How does a small protein grip a surface where greasy side chains sit beside charged and polar ones? This site on a TIGR00725 family protein poses that problem: a binder must cover exposed leucines and isoleucines while leaving nearby polar groups with either water or a partner. The structures here are models, and every effect on binding is a computed estimate that no experiment has checked.

Target sequence: MVTRIGVIGRDGEIPEKIKDICEQIGAEIAKKDCILICGGRTGVMEAACRGAKKAGGVTVGILQSTDKNEANQYVDIPITTGMGKIRNALVVISSDVLIAINGRTGTLSEIAIALNHGKPVVMVNGTSCVGEPLKDPNLFFADAKDAVGVALDLVK

Starting minibinder, 87 residues: MEEKIKEIVEKLFELFIEVVKNDDLMEMIEFYKKEYEEKGLVKKTLVQIFLFMLVMSDDDEDFTEEDKKKILEIAKLIVELKNLINQ

Predicted complex (target, then binder):
Amino acid sequence: MVTRIGVIGRDGEIPEKIKDICEQIGAEIAKKDCILICGGRTGVMEAACRGAKKAGGVTVGILQSTDKNEANQYVDIPITTGMGKIRNALVVISSDVLIAINGRTGTLSEIAIALNHGKPVVMVNGTSCVGEPLKDPNLFFADAKDAVGVALDLVK
Amino acid sequence: MEEKIKEIVEKLFELFIEVVKNDDLMEMIEFYKKEYEEKGLVKKTLVQIFLFMLVMSDDDEDFTEEDKKKILEIAKLIVELKNLINQ
């Protein structure tokens, strides 16, 4: 069965350094023949999807709305839900492991949901201050270049 | 043990009440607080309810720095509660 790696993080405008990290991680997910799962919006999600597409990967966007055209242009498979913010849980439970990049308050809920389901979360060093005070055996930290490899090692 | 779980649950309700601006969400928080105080709730259900509240409390760019600190403390307490219940 193909490994599904969830990418979570900041929506909207992100610094160029963060964009580069997201594209690097997305490309690595694709090169490892994994499926990228995300919320299908902008920012971290879009940059990661772009990196995956450049490397020939498959991207899935689980959307808050009922309009598939709201997905960023790099989503191959938009899944509309109409659930609004509650859709965040679907991104998490659809993933075998998660990688968190430049997370803000919205990302905290996804991390907490993942930890509640016993799913590993790899926090990318140098990209986020969110989640640092969280203590859980399923929280891991890695540099951008190692994040996908670490994530795959954590998939049972 | 049980006393620590009670302290965390009570603090979670307090923090949510302090940070939530939406009237419908506030009404839901107050309903579950009352249910907890009068009848108790299954511990797993409490974690799920608090995770739901956390998802719905996200107020994108309108959070002050103090609000962001409260949201982080809420997330920390939910994870702590989950770990205590699973012991």
């Amino acid at each position: 069965m193909v490994t599904r790696i969830g990418v979570i993080g900041r929506d909207g405008e992100i610094p160029e350094k963060i964009k580069d990290i997201c594209e690097q991680i997305g490309a690595e997910i694709a090169k490892k023949d994994c499926i990228l799962i995300c919320g299908g919006r902008t920012g971290v999600m879009e940059a990661a999807c772009r990196g995956a597409k450049k490397a020939g990967g498959v991207t899935v966007g689980i959307l808050q709305s009922t309009d598939k055209n709201e997905a960023n242009q790099y989503v191959d498979i938009p899944i509309t839900t109409g659930m609004g913010k509650i859709r965040n849980a679907l991104v998490v439970i659809s993933s075998d492991v998660l990688i968190a990049i430049n997370g803000r308050t919205g990302t905290l809920s996804e991390i907490a949901i993942a930890l509640n389901h016993g799913k590993p979360v790899v926090m990318v060093n140098g990209t986020s201050c969110v989640g640092e005070p969280l203590k859980d055996p399923n929280l891991f930290f890695a540099d951008a270049k190692d994040a996908v490899g670490v994530a795959l090692d954590l998939v049972k | 043990m049980e006393e620590k779980i009670k302290e965390i649950v009570e603090k979670l309700f307090e923090l949510f009440i302090e940070v939530v601006k939406n009237d419908d969400l506030m009404e839901m928080i107050e309903f579950y607080k009352k249910e907890y105080e009068e009848k108790g709730l299954v511990k797993k259900t409490l974690v799920q309810i608090f995770l739901f509240m956390l998802v719905m409390s996200d107020d994108d760019e309108d959070f002050t720095e103090e609000d962001k600190k409260k949201i982080l403390e809420i997330a920390k307490l939910i994870v702590e509660l989950k770990n205590l219940i699973n012991q």

The binder's third helix lies against target residues K85, I86, S109, A112, I113 and N116. The loop that follows meets K85 and T105, and the fourth helix runs past T105, L108, L115, L134 and D136. Each variant is built on the running best and compared with it, beginning with this design.

What happens with D58E and V79Q? In the binder's loop, D58 hydrogen-bonds to target T105 and, through its backbone, to K85, while V79 on the fourth helix rests against target A112, L115 and D136. Computed binding goes down, and the model finds no reliable bound arrangement. Glutamate may be too long for the loop position, or glutamine too polar beside L115.

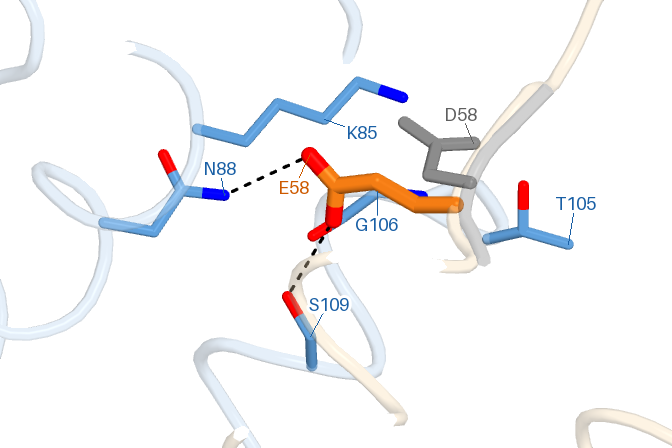
D58E near target K85, T105 and S109, with the old side chain in gray, the new one in orange and target residues in blue. In every panel, a dashed line is a polar contact in that particular model; the discussion ignores those that don't recur across predictions.

How about tryptophans, through F63W and V79W? The binder's loop residue F63 only grazes target T105, and V79 sits against target A112, L115 and D136. This variant comes out behind in the prediction, with its placement uncertain. Crowding by either bulky ring is a plausible cause.

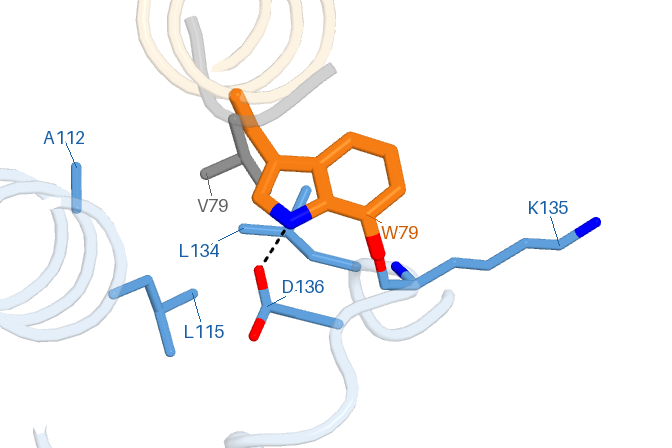
V79W among target A112, L115, L134 and D136.

What if D58I and D59G remove neighboring negative charges from the loop? Binder D58 hydrogen-bonds to target K85 and T105, while D59 just brushes K85. Computed binding falls, and no trustworthy complex emerges. Isoleucine's side chain cannot hydrogen-bond and glycine makes a loop more flexible, so either could unsettle this stretch.

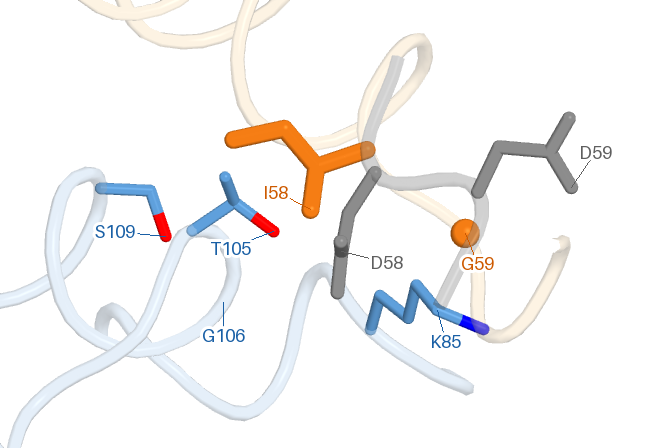
D58I and D59G beside target K85, T105 and G106.

How does the loop respond to D58S with F63E? These replace the aspartate bonded to target K85 and T105 and the phenylalanine at the edge of T105. The variant comes out far ahead in the prediction and becomes the running best, carrying both substitutions forward.

S58 keeps the backbone bond to K85 and nestles against T105, while E63 hydrogen-bonds to T105. Binder M56 also gains a backbone bond to K85, and binder D59 gains hydrogen bonds to T105. The small serine may let the loop settle while glutamate gives the threonine a polar partner, though their shares cannot be separated.

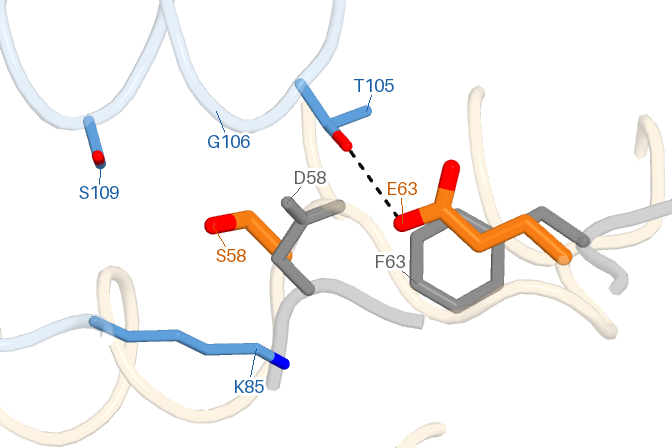
D58S and F63E with target K85, T105, G106 and S109.

Does Q48E matter, on the third helix where the binder's glutamine scarcely reaches target N116? Computed binding is essentially unchanged, so Q48 stays. The glutamate does hydrogen-bond to N116, but a bond at the rim of an interface may only replace one made with water.

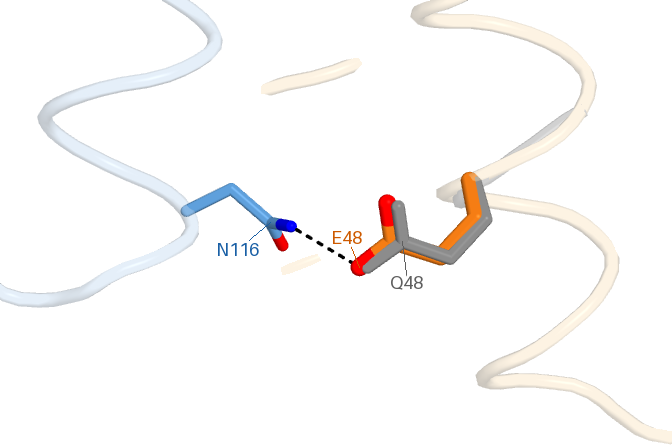
Q48E next to target N116.

What do L51I and M56Q do to the same helix? Binder L51 lies against target A112, I113 and N116, and M56 covers target I86 while its backbone bonds to K85. The pair comes out far behind in the prediction. I51 keeps the leucine's neighbors, but Q56 loses the backbone bond and makes only glancing contact with K85 and I86. That suggests a cost to losing methionine's nonpolar reach, although isoleucine's different branching may contribute.

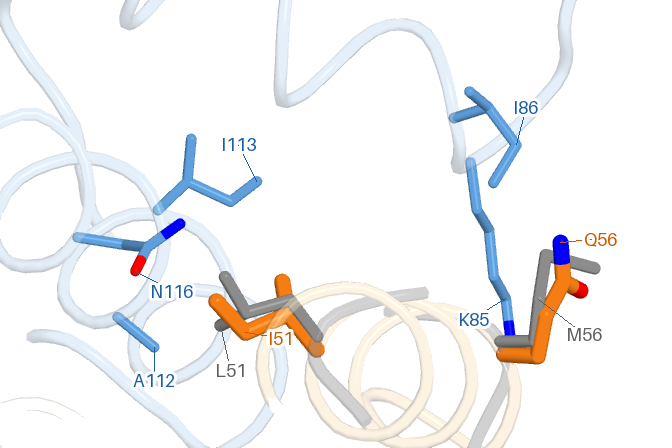
L51I and M56Q facing target K85, I86, A112, I113 and N116.

And L51S together with E63L? The binder's leucine covers target A112, I113 and N116, and its glutamate hydrogen-bonds to target T105. Computed binding drops sharply, leaving no dependable structure to inspect. Serine probably leaves a nonpolar patch uncovered, and leucine cannot supply glutamate's hydrogen bond.

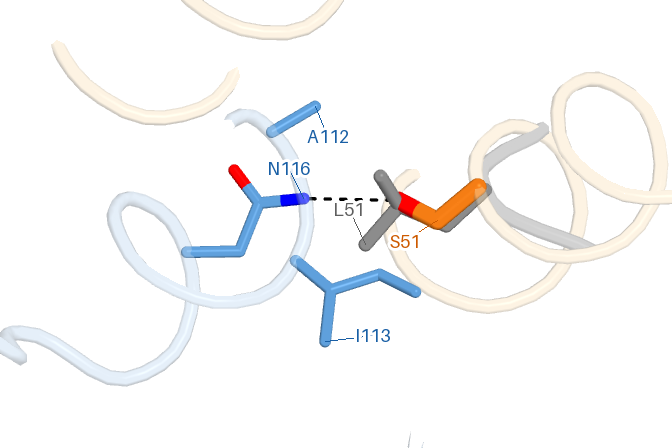
L51S opposite target A112, I113 and N116.

What comes of the close chemical swaps E63D and N83D? Binder E63 hydrogen-bonds to target T105, and N83, late in the fourth helix, to target D136. The prediction puts this variant far behind and cannot place it with confidence. D83 would set a negative charge beside D136, inviting repulsion, and the shorter reach of D63 might add to the cost.

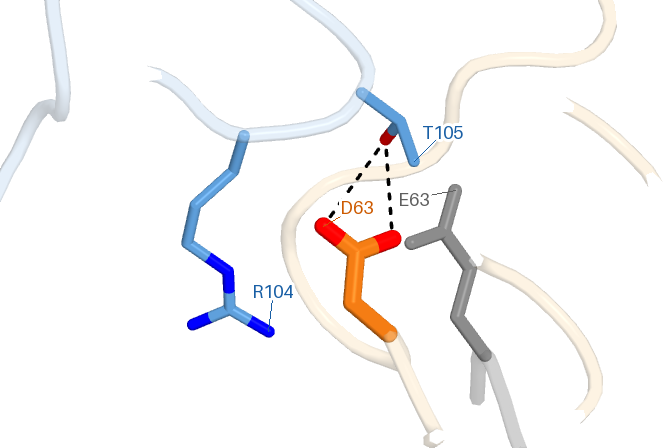
E63D near target R104 and T105.

How does D59H fare alone? In the running best, binder D59 hydrogen-bonds to target T105 and to the backbone of G106, against which it also rests. Computed binding goes down steeply. H59 retains only its backbone bond to T105, and the salt bridge between binder D60 and target K85 disappears. A compact carboxylate seems to fit here much better than a histidine ring.

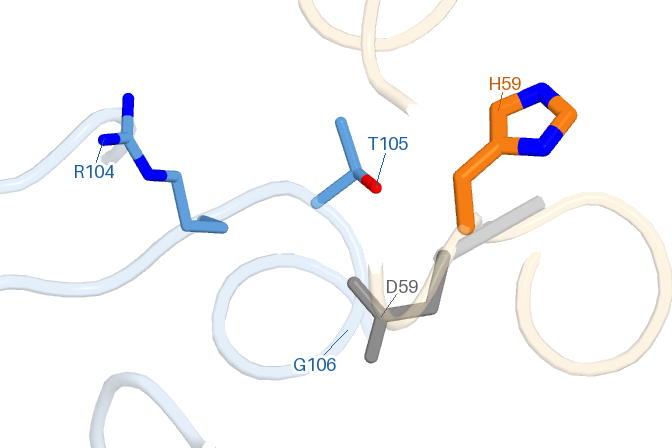
D59H beside target R104, T105 and G106.

What about A75T and K76M on the fourth helix, where binder A75 touches target L108 and K76 leans on target L134? Computed binding goes up, and both substitutions join the running best. T75 now reaches L134 as well as L108, and M76 spreads over P133 and L134. The binder's loop contacts shift too: S58 gains a bond to the T105 backbone, while D59 loses some hydrogen bonding and D60 its salt bridge. Fuller coverage of the nonpolar patch likely outweighs those losses.

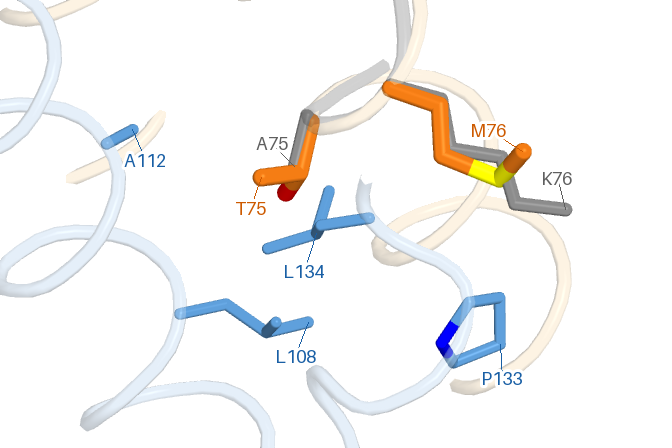
A75T and K76M with target L108, A112, P133 and L134.

Where do E63L and T75E lead? Binder E63 is bonded to target T105, and T75 lies against target L108 and L134. The variant lands far behind in the prediction, without a credible bound position. Burying a carboxylate between leucines should be costly, but E63L also appears in an earlier large loss, so neither substitution can be singled out.

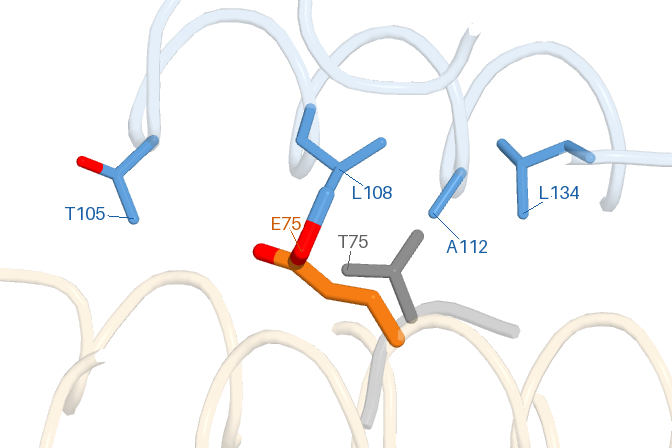
T75E among target T105, L108, A112 and L134.

What if T75A and V79I shift bulk along the helix? Binder T75 touches target L108 and L134, and V79 now touches target L115 and D136. The prediction is about level, and the running best stands. A75 loses L134 while I79 picks it up, and binder S58 loses its bond to the T105 backbone. The effects may cancel, or each may be small.

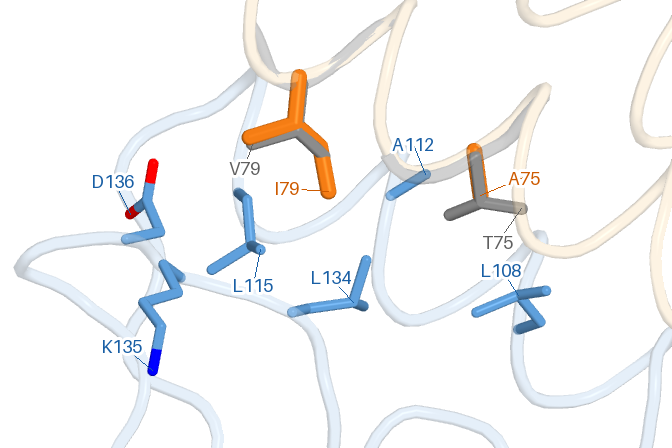
T75A and V79I alongside target L108, L115, L134 and D136.

What does K68F bring? Early in the fourth helix, binder K68 rests on target T105, close to the positive charge of target R104. Computed binding rises greatly, and F68 enters the running best. The ring lies against R104, T105, L108 and V130, and binder E63 forms a salt bridge with R104. Binder D59 regains its bond to G106 and D60 its bridge to K85, though S58 loses its bond to the T105 backbone. The substitution probably both relieves repulsion and fills a largely nonpolar hollow.

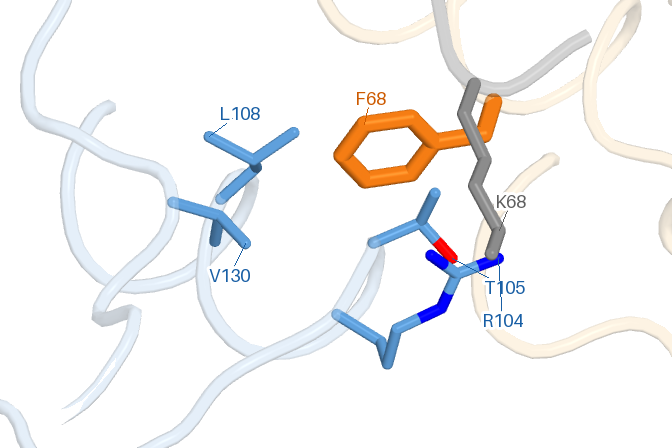
K68F with target R104, T105, L108 and V130.

How do the shorter side chains of E63D and K82A compare? Binder E63 engages target R104 and T105. K82 lies along target L115 and N116, bonds to the L115 backbone and pairs with the charge of D136. This variant comes out behind in the prediction. D63 keeps the salt bridge and hydrogen bond, whereas A82 only skims N116, making the lost lysine the likelier cause. Loop contacts also rearrange, however, and binder E61 comes near the like charge of target D11.

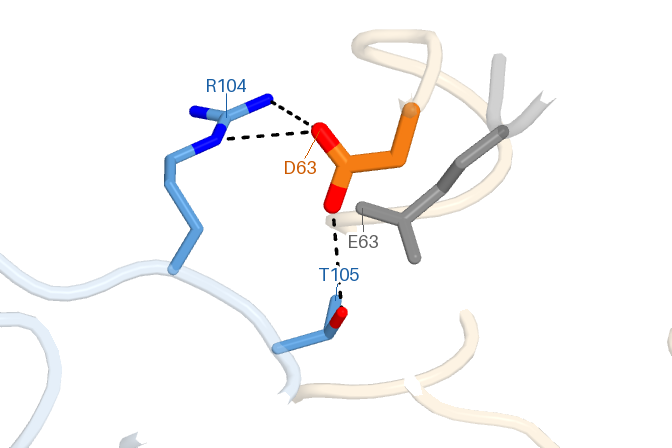
E63D beside target R104 and T105.

Does the added hydroxyl of F52Y make a difference, where binder F52 on the third helix covers target I86? Computed binding holds steady, and F52 remains. Tyrosine meets the same isoleucine, suggesting that the shared ring provides the contact.

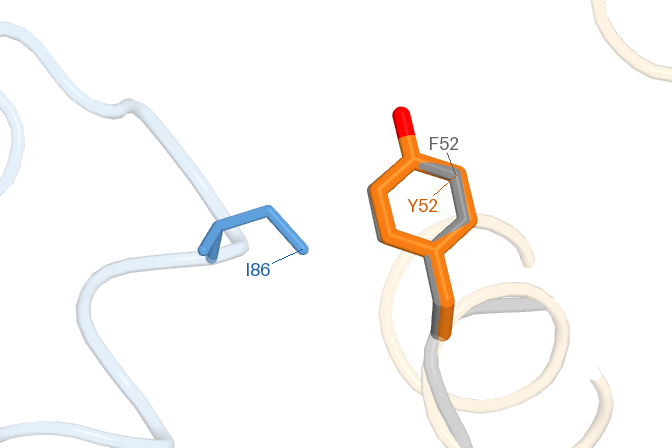
F52Y against target I86.

What does T75A do by itself, trimming the binder threonine that touches target L108 and L134? The prediction hardly moves, and T75 is retained. Alanine keeps L108 and gives up L134, a contact that seems dispensable here. By inference, K76M supplies most of the earlier gain from A75T with K76M.

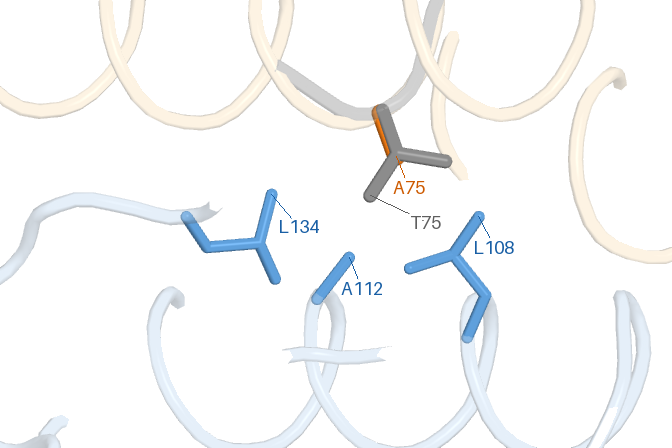
T75A near target L108, A112 and L134.

The best design overall carries D58S, F63E, K68F, A75T and K76M. It comes out far ahead of the start in the prediction, with a confidently modeled interface.

Final sequence: MEEKIKEIVEKLFELFIEVVKNDDLMEMIEFYKKEYEEKGLVKKTLVQIFLFMLVMSSDDEDETEEDFKKILEITMLIVELKNLINQ

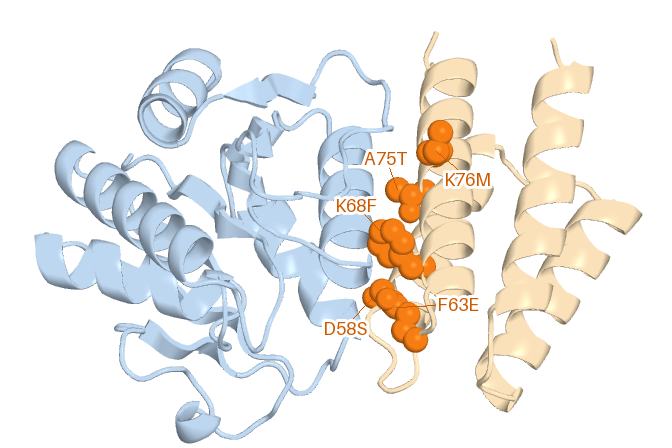
The whole final complex, with the target in pale blue, the binder in pale orange and side chains that differ from the start as orange spheres.

What, then, does this target want from a binder? The predictions favor nonpolar side chains along both contacting helices. On the third, binder L51 covers target A112 and I113, while M56 and an aromatic ring at 52 cover I86. On the fourth, F68 fits among target R104, L108 and V130, and M76 covers P133 and L134. Position 75 takes alanine or threonine, and 79 suits valine and apparently isoleucine.

They also favor a polar binder loop around target K85, R104, T105 and G106, with a small serine at 58, aspartate at 59 and glutamate at 63. At the other end of the fourth helix, binder K82 and N83 partner target D136.

The clearest things to avoid, judging by single substitutions, are lysine at binder position 68 and histidine at 59. Paired substitutions warn more tentatively against polar replacements at 51 and 56, glutamate or isoleucine at 58, nonpolar residues at 63, glutamine or tryptophan at 79, trimming K82, and negative charge at 75 or 83.